How do you grip a surface made mostly of loops, where a proline-rich stretch offers few backbone hydrogen-bond donors and hydrophobic side chains sit beside acidic ones? That is the problem at this site on Rv2179c, a 3'-5' exoribonuclease from Mycobacterium tuberculosis. Every structure and binding verdict here is computed, and none has been measured.

Target sequence: MRYFYDTEFIEDGHTIELISIGVVAEDGREYYAVSTEFDPERAGSWVRTHVLPKLPPPASQLWRSRQQIRLDLEEFLRIDGTDSIELWAWVGAYDHVALCQLWGPMTALPPTVPRFTRELRQLWEDRGCPRMPPRPRDVHDALVDARDQLRRFRLITSTDDAGRGAAR

Starting nanobody: QVQLVESGGGVVQPGRSLRLSCAASGFTSRPFHMGWYRQAPGKQRELVASIVEPDGTINYADSVKGRFTISRDNSKNTMYLQMNSLKPEDTAVYYCATLASKSSILYLYWGQGTQVTVSS

Predicted starting complex, target first:
């Protein structure tokens, strides 16, 4: 099963502190949560302007501890199932760290969870940079961004398949 | 020690206005995300409006858009809900809620509630 995800986070060049995560499965399932374990006063101006205003209302059930987010993702990714798990993200190096930190060190990551995220930008470049719709610049919601990644993946792979059966 | 105190509730006729206040005190960090919720008898508590620091982004429930206005005075650590064109359906206990940081963990705080009754 392919999973497309995005995170929002505070980073200071030393640590990465998860704010929110959105995950979309190819089968149409979606997950979104906001961590209760970050300090809004540590956010830089960009995060304060573009990320924090998009967060859900204070009593929303979307606000969860990092432990609860980890348990939710274990169920959502079906880590005890028989299907292989693929993780995909756009420019996802920091997103991968933010995700994996939910389990602590790398050695605590469940065996069925991949040790790497597949890079959607690399797939796009390998397929000749096909034209993509512009992303909303003033919308920084991890679930919206995860949906857009699945949409882009389908466009990239559909464009590659169309009329290219006689590869060069 | 940390407190949210609502005031300004009461009994009014349909079409009239009320202004609710929520005073925050005892917080070590400024409240990050504040909101008004309401609960009618026999119903679940629902969001009415919320306001987010630092830019003051506002969200309204569809049922109150154009009638209610949320605002925030950071110098007084107080949030307001101006309720215009009140309807019997707005009858509820109104609660103030906020997320505030303590030791890098965001906690949810509730006020005690204030009754709003709109009767014909």
């Amino acid at each position: 099963m392919r999973y497309f995800y995005d995170t929002e986070f505070i980073e200071d060049g030393h640590t990465i502190e998860l704010i929110s995560i959105g995950v979309v499965a190819e089968d149409g399932r979606e997950y979104y949560a906001v961590s209760t374990e970050f300090d809004p006063e540590r956010a830089g101006s960009w995060v304060r302007t573009h990320v924090l205003p998009k967060l859900p209302p204070p009593a929303s059930q979307l606000w969860r501890s990092r432990q609860q987010i980890r348990l939710d993702l274990e169920e959502f990714l079906r880590i005890d199932g028989t299907d292989s798990i693929e993780l995909w993200a756009w420019v996802g190096a920091y997103d991968h760290v933010a995700l994996c930190q939910l389990w602590g060190p790398m050695t605590a990551l469940p065996p069925t969870v991949p040790r790497f995220t597949r890079e959607l930008r690399q797939l796009w470049e390998d397929r000749g940079c096909p034209r993509m719709p512009p992303r909303p610049r003033d919308v920084h919601d991890a679930l919206v961004d995860a949906r857009d990644q699945l949409r882009r993946f389908r466009l990239i792979t559909s464009t590659d398949d169309a009329g290219r059966g006689a590869a060069r | 020690q940390v407190q949210l105190v609502e005031s300004g509730g009461g009994v009014v006729q349909p079409g009239r206005s009320l202004r609710l206040s929520c005073a925050a005190s005892g917080f070590t960090s400024r409240p990050f995300h504040m909101g008004w919720y309401r609960q009618a008898p026999g119903k679940q508590r629902e969001l009415v409006a919320s306001i987010v620091e630092p830019d003051g982004t506002i969200n309204y429930a569809d049922s109150v858009k154009g009638r209610f206005t949320i605002s925030r005075d950071n110098s007084k650590n107080t949030m307001y809900l101006q309720m215009n064109s009140l309807k019997p359906e707005d009858t509820a206990v109104y609660y103030c809620a906020t997320l505030a940081s303590k030791s890098s963990i965001l906690y949810l705080y509730w006020g005690q509630g204030t009754q709003v009754t709109v009767s014909s």

Numbering is sequential along each chain and follows no antibody scheme. At the start, CDR1 lies against the target's Pro40, Leu52, Trp63 and proline-rich loop, CDR2 covers its Arg48 and Pro53, and CDR3 reaches from its Thr36 to Ala59. Each round is compared with the reference, meaning the best design so far.

Round 1, M34E+P54L, leaves predicted affinity about the same. CDR1 position 34 only grazes target Pro58 with either side chain. In CDR2, Pro54 rests on target Arg48, whereas leucine brushes Pro40, Arg48 and Leu52. A backbone hydrogen bond from binder Ser104 to target Phe38 disappears. Neither replacement is kept.

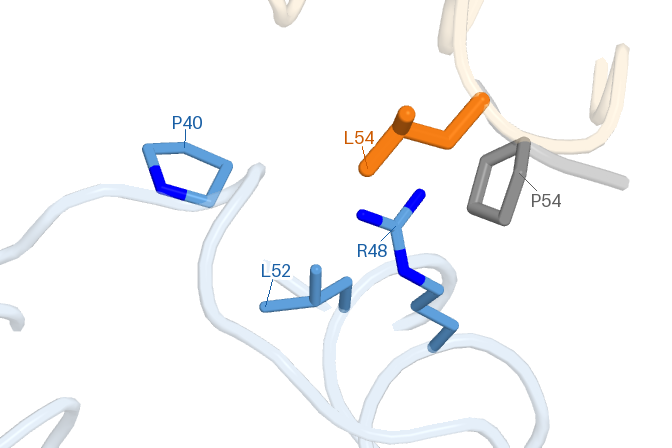
P54L near target Pro40, Arg48 and Leu52, with the old side chain gray, the new one orange and target residues blue. The close-ups each come from a single predicted structure, whose polar contacts are dashed; some don't hold up in repeat predictions, and the text doesn't count them.

Round 2 tries S101F, and the calculation is indifferent. The CDR3 serine hardly reaches the target, while phenylalanine lies against its Phe38, Asp39 and Pro40. The Ser104 hydrogen bond is lost again, which may offset the added packing. The starting design remains the reference.

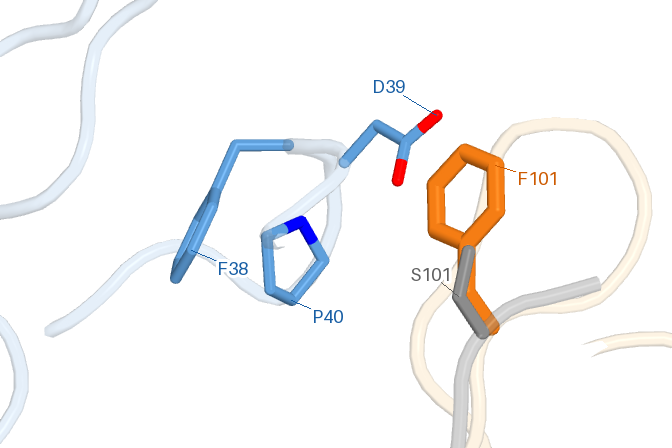
S101F beside target Phe38, Asp39 and Pro40.

In round 3, V52L+S101F+I105R is predicted to improve binding and becomes the reference. Binder Leu52 sits on target Pro53 as valine did, and Phe101 packs as in round 2. Arg105 in CDR3 settles against target Glu37, which isoleucine only skimmed. The Ser104 bond goes, as does contact between binder Phe32 and target Leu55. A positive side chain beside an acid is a plausible source of the gain, but its share is not isolated.

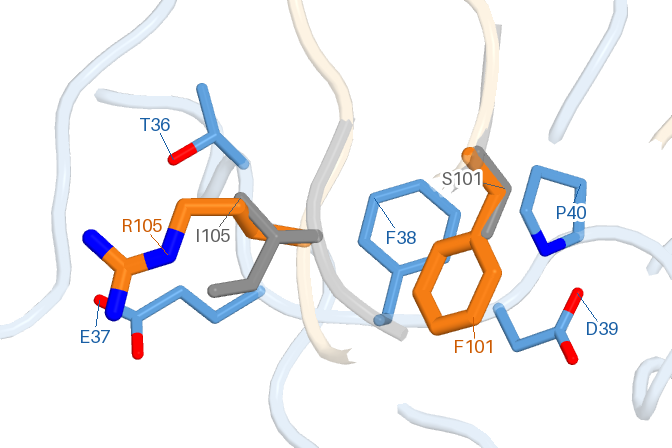
S101F and I105R along the target stretch from Thr36 to Pro40.

Round 4, S50T+L52I+L99I, makes no appreciable difference to predicted binding and is set aside. These conservative replacements keep their target partners: Pro57 and Pro53 for CDR2 positions 50 and 52, and Pro58 and Trp63 for CDR3 position 99. Small changes of shape seem tolerated here.

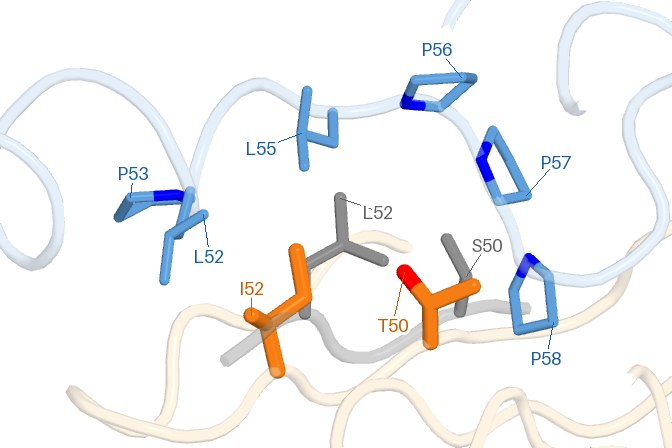
L52I and S50T with target Leu52, Pro53 and Leu55 through Pro58.

Round 5 brings H33L, which is strongly disfavored by the calculation. In this reference, CDR1 His33 hydrogen-bonds to the backbone of target Leu52 and touches Leu55 and Pro58. Leucine cannot make that bond, which may matter, but the variant has no reliable modelled pose to inspect.

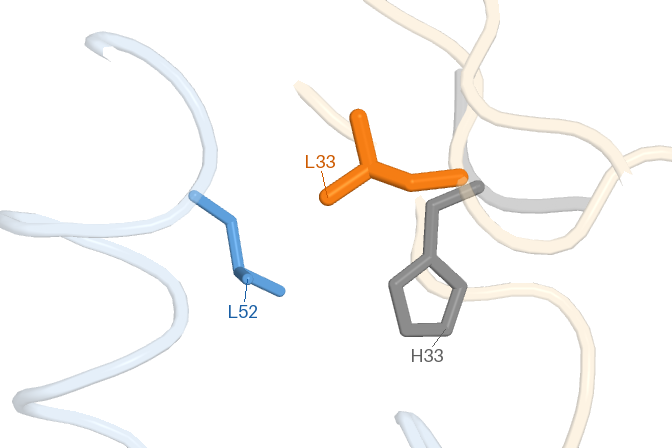
H33L near target Leu52, with the old binder overlaid on the new pose.

With L108H in round 6, predicted affinity is far lower. CDR3 Leu108 covers target Pro58 and Ala59, a nonpolar patch that probably suits leucine better than a polar ring. The model cannot place the variant with confidence.

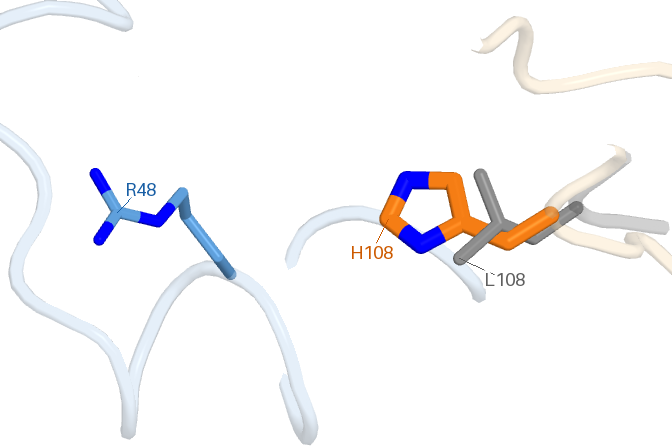
L108H near target Arg48, with the old binder superimposed on the new pose.

Round 7, P54R+L108M, is expected to hurt badly, and its pose is also uncertain. Arginine could bring a like charge close to target Arg48, while flexible methionine replaces the branched leucine on target Pro58 and Ala59. Either or both could be responsible.

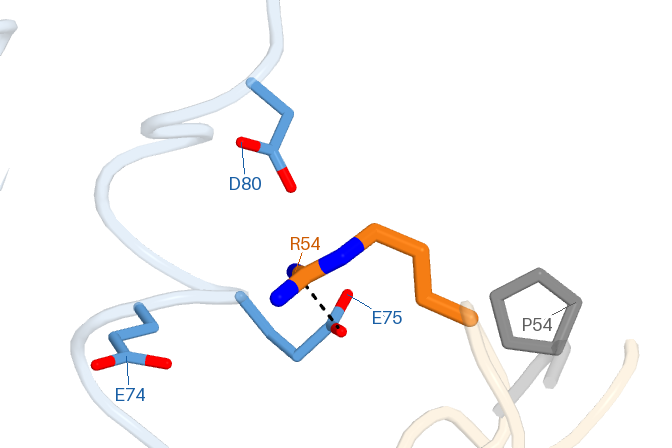
P54R with target Glu74, Glu75 and Asp80, the old binder laid over the new pose.

Round 8 combines E53M+T57L+F101N and comes out level in the calculation. In CDR2, Met53 gives up a faint contact with target Leu52, and Leu57 leans more fully on target Pro53. Asn101 exchanges aromatic packing for a hydrogen bond to target Asp39, and binder Asp55 gains a salt bridge to Arg48. Gains and losses may cancel, and the reference stands.

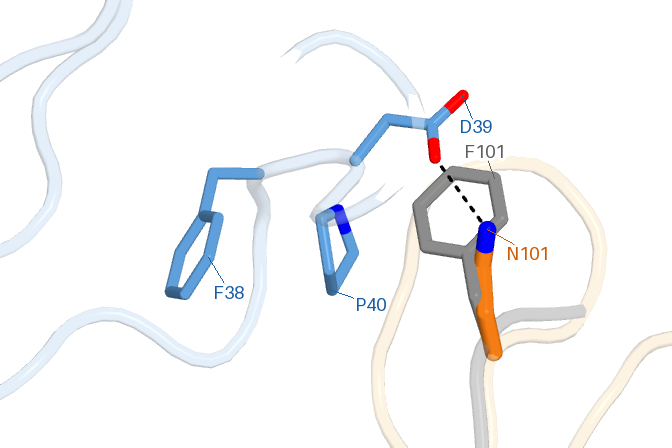
F101N beside target Phe38, Asp39 and Pro40.

In round 9, F101N+R105N+L106W is predicted to impair binding severely. No trustworthy pose emerges, but all three old CDR3 residues engage the target. Leu106 nestles among its Thr36, Phe38, Pro40 and Trp63, where tryptophan may be too large. Since Asn101 is tolerated in round 8, suspicion falls mainly on that bulk or on losing the arginine beside target Glu37.

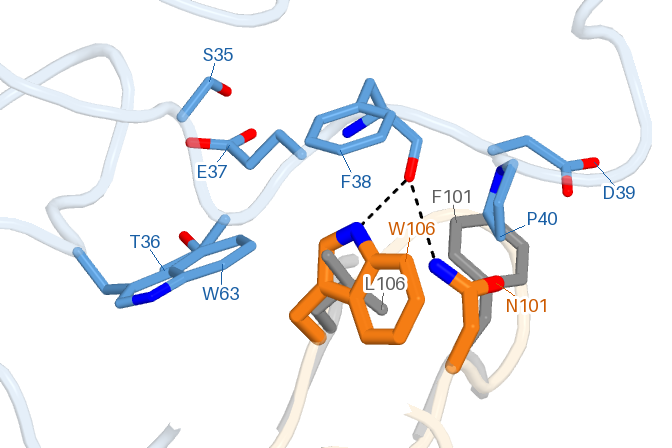
L106W and F101N with target Ser35 through Pro40 and Trp63.

Round 10, T57I+L106S, lowers predicted affinity. Ser106 preserves the backbone hydrogen bond to target Thr36 but loses all of leucine's packing, and binder Phe32 parts from target Leu52. Ile57 makes firmer contact with target Pro53, apparently too little to compensate. Position 106 seems to need its hydrophobic side chain.

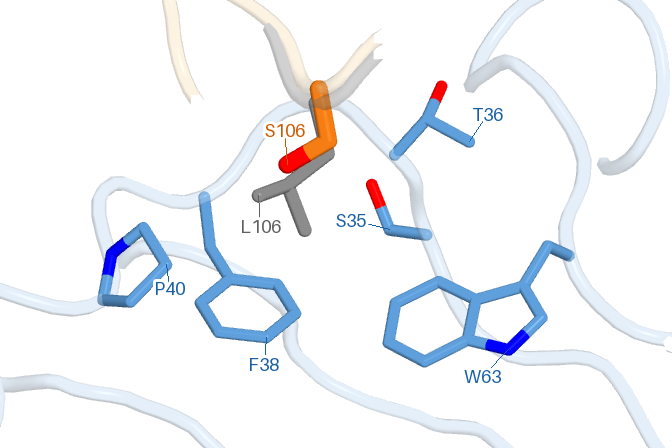
L106S among target Ser35, Thr36, Phe38, Pro40 and Trp63.

The calculation disfavors H33A+E53V in round 11. Ala33 still touches target Pro58 but lacks histidine's hydrogen bond and its contact with Leu55, while Val53 finds no stable partner. Binder Glu53 is only marginally engaged to begin with, so the shrunken position 33 is the likelier cause.

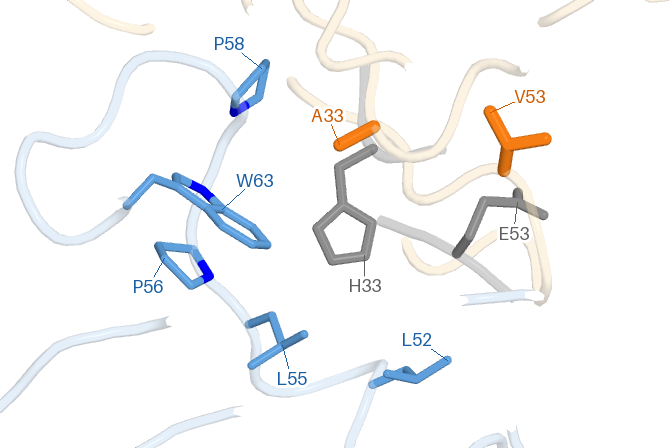
H33A and E53V with target Leu52, Leu55, Pro56, Pro58 and Trp63.

Round 12 tests M34E alone, and it is expected to hurt. Both side chains merely skim target Pro58, and other binder residues even gain packing, so the contacts do not explain the result. Position 34 usually points into a nanobody's core, where a charge could be costly.

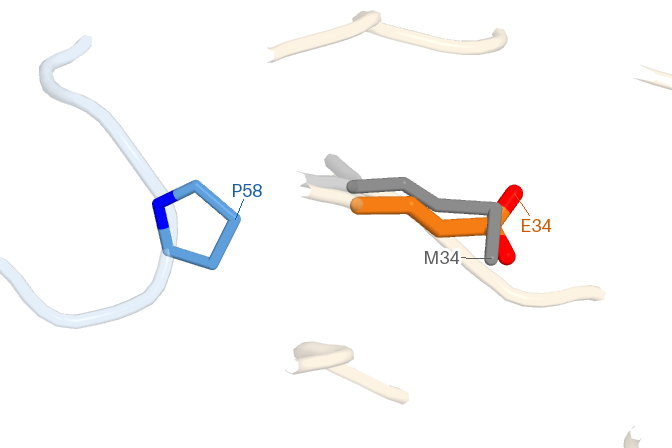
M34E near target Pro58.

F32V, in round 13, sharply reduces predicted affinity and leaves the pose unresolved. CDR1 Phe32 spans target Pro40, Leu52 and Trp63. Valine is hydrophobic too, but presumably too short to bridge these separate parts of the chain.

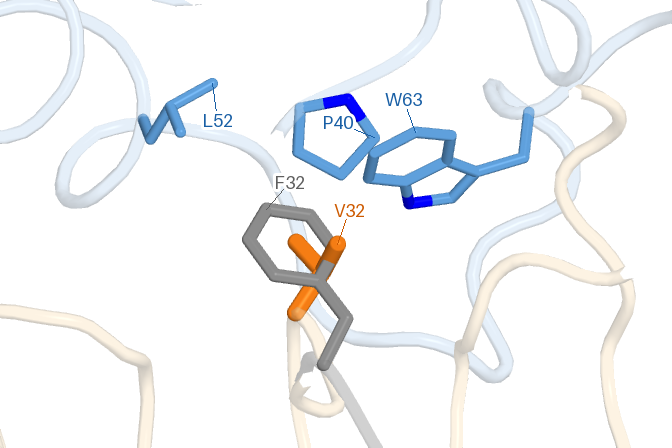
F32V with target Pro40, Leu52 and Trp63.

Round 14, P54L+I58T, is favored by the calculation, and both CDR2 replacements join the reference. Leu54 touches target Arg48 and Leu52 as lightly as proline did, and position 58 has no lasting target contact before or after. Binder Phe32 regains target Leu55. The local contacts explain little, though removing a proline might let the loops settle differently.

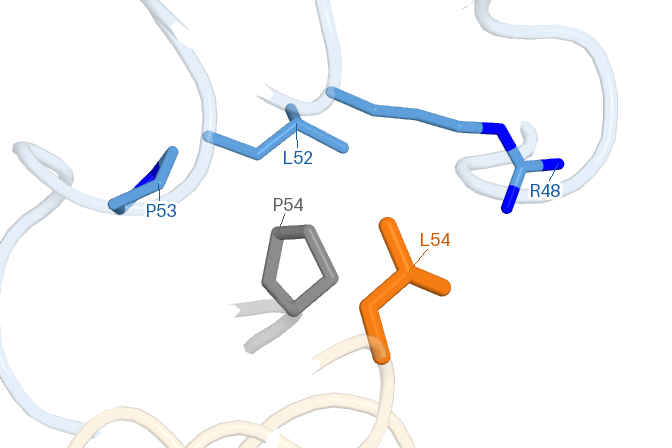
P54L near target Arg48, Leu52 and Pro53.

Round 15 returns to H33L, which is now expected to help and is carried forward. In this reference, His33 hydrogen-bonds to the backbone of target Pro56 and lies on Pro57 and Pro58. Leucine gives up the bond, keeps the packing and adds target Trp63, while binder Phe32 picks up Phe38. Only P54L+I58T separates this from round 5, so those replacements may position CDR1 where a nonpolar side chain fits. A replacement rejected in one background can be worth retesting in another.

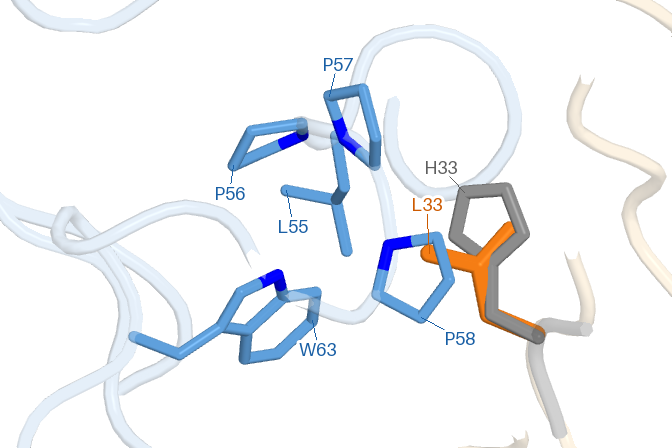
H33L against target Leu55 through Pro58 and Trp63.

In round 16, L33T+G56S+S104R is predicted to impair binding. Thr33 retains target Pro58 but loses Pro57 and Trp63, and binder Phe32 lets go of Phe38. CDR2 position 56 stays off the target, and CDR3 Arg104 only brushes its Glu37. The lost packing at position 33 is the simplest explanation, though it is not tested separately.

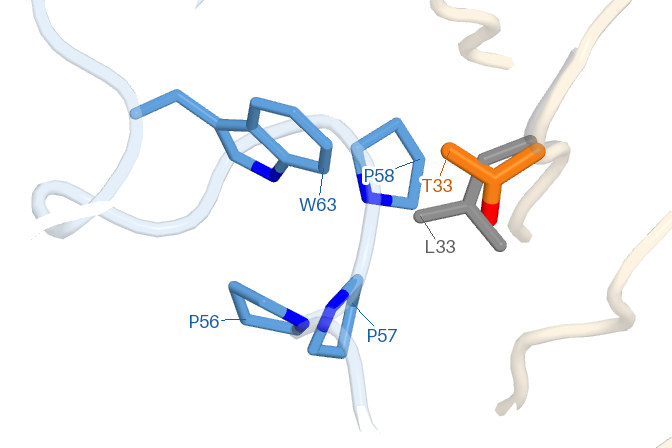
L33T beside target Pro56, Pro57, Pro58 and Trp63.

The best design overall comes from round 15 and carries H33L+V52L+P54L+I58T+S101F+I105R. Its predicted affinity is far higher than the starting design's, and its interface is modelled with confidence.

Final sequence: QVQLVESGGGVVQPGRSLRLSCAASGFTSRPFLMGWYRQAPGKQRELVASILELDGTTNYADSVKGRFTISRDNSKNTMYLQMNSLKPEDTAVYYCATLAFKSSRLYLYWGQGTQVTVSS

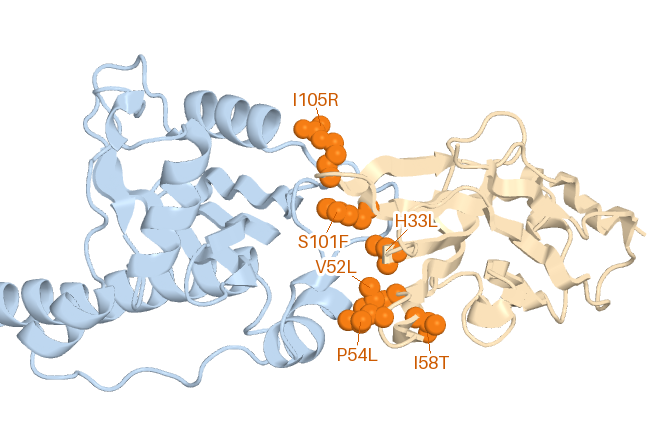
The whole final complex, with the target pale blue, the binder pale orange and side chains that differ from the start as orange spheres.

The predictions favor a well-fitted hydrophobic surface. They call for a large aromatic at binder position 32, across target Phe38, Pro40, Leu52, Leu55 and Trp63. They also favor leucine at 106, with its backbone bonded to target Thr36, and leucine at 108, over target Pro58 and Ala59. Binder Leu99 and framework Tyr37, Leu47 and Trp110 complete the cover of the proline-rich loop. Leucine is preferred at 33 with the Leu54 and Thr58 pair, and histidine without it.

Around that center, the favored design puts an aliphatic residue at 52 on target Pro53, Phe101 on target Phe38 through Pro40, and Arg105 in a salt bridge with target Glu37. The calculations argue against shrinking binder position 32, histidine at 108 and glutamate at 34. Less directly, because these come in combinations, they also argue against small residues at 33, serine or tryptophan at 106, and arginine at 54 paired with methionine at 108.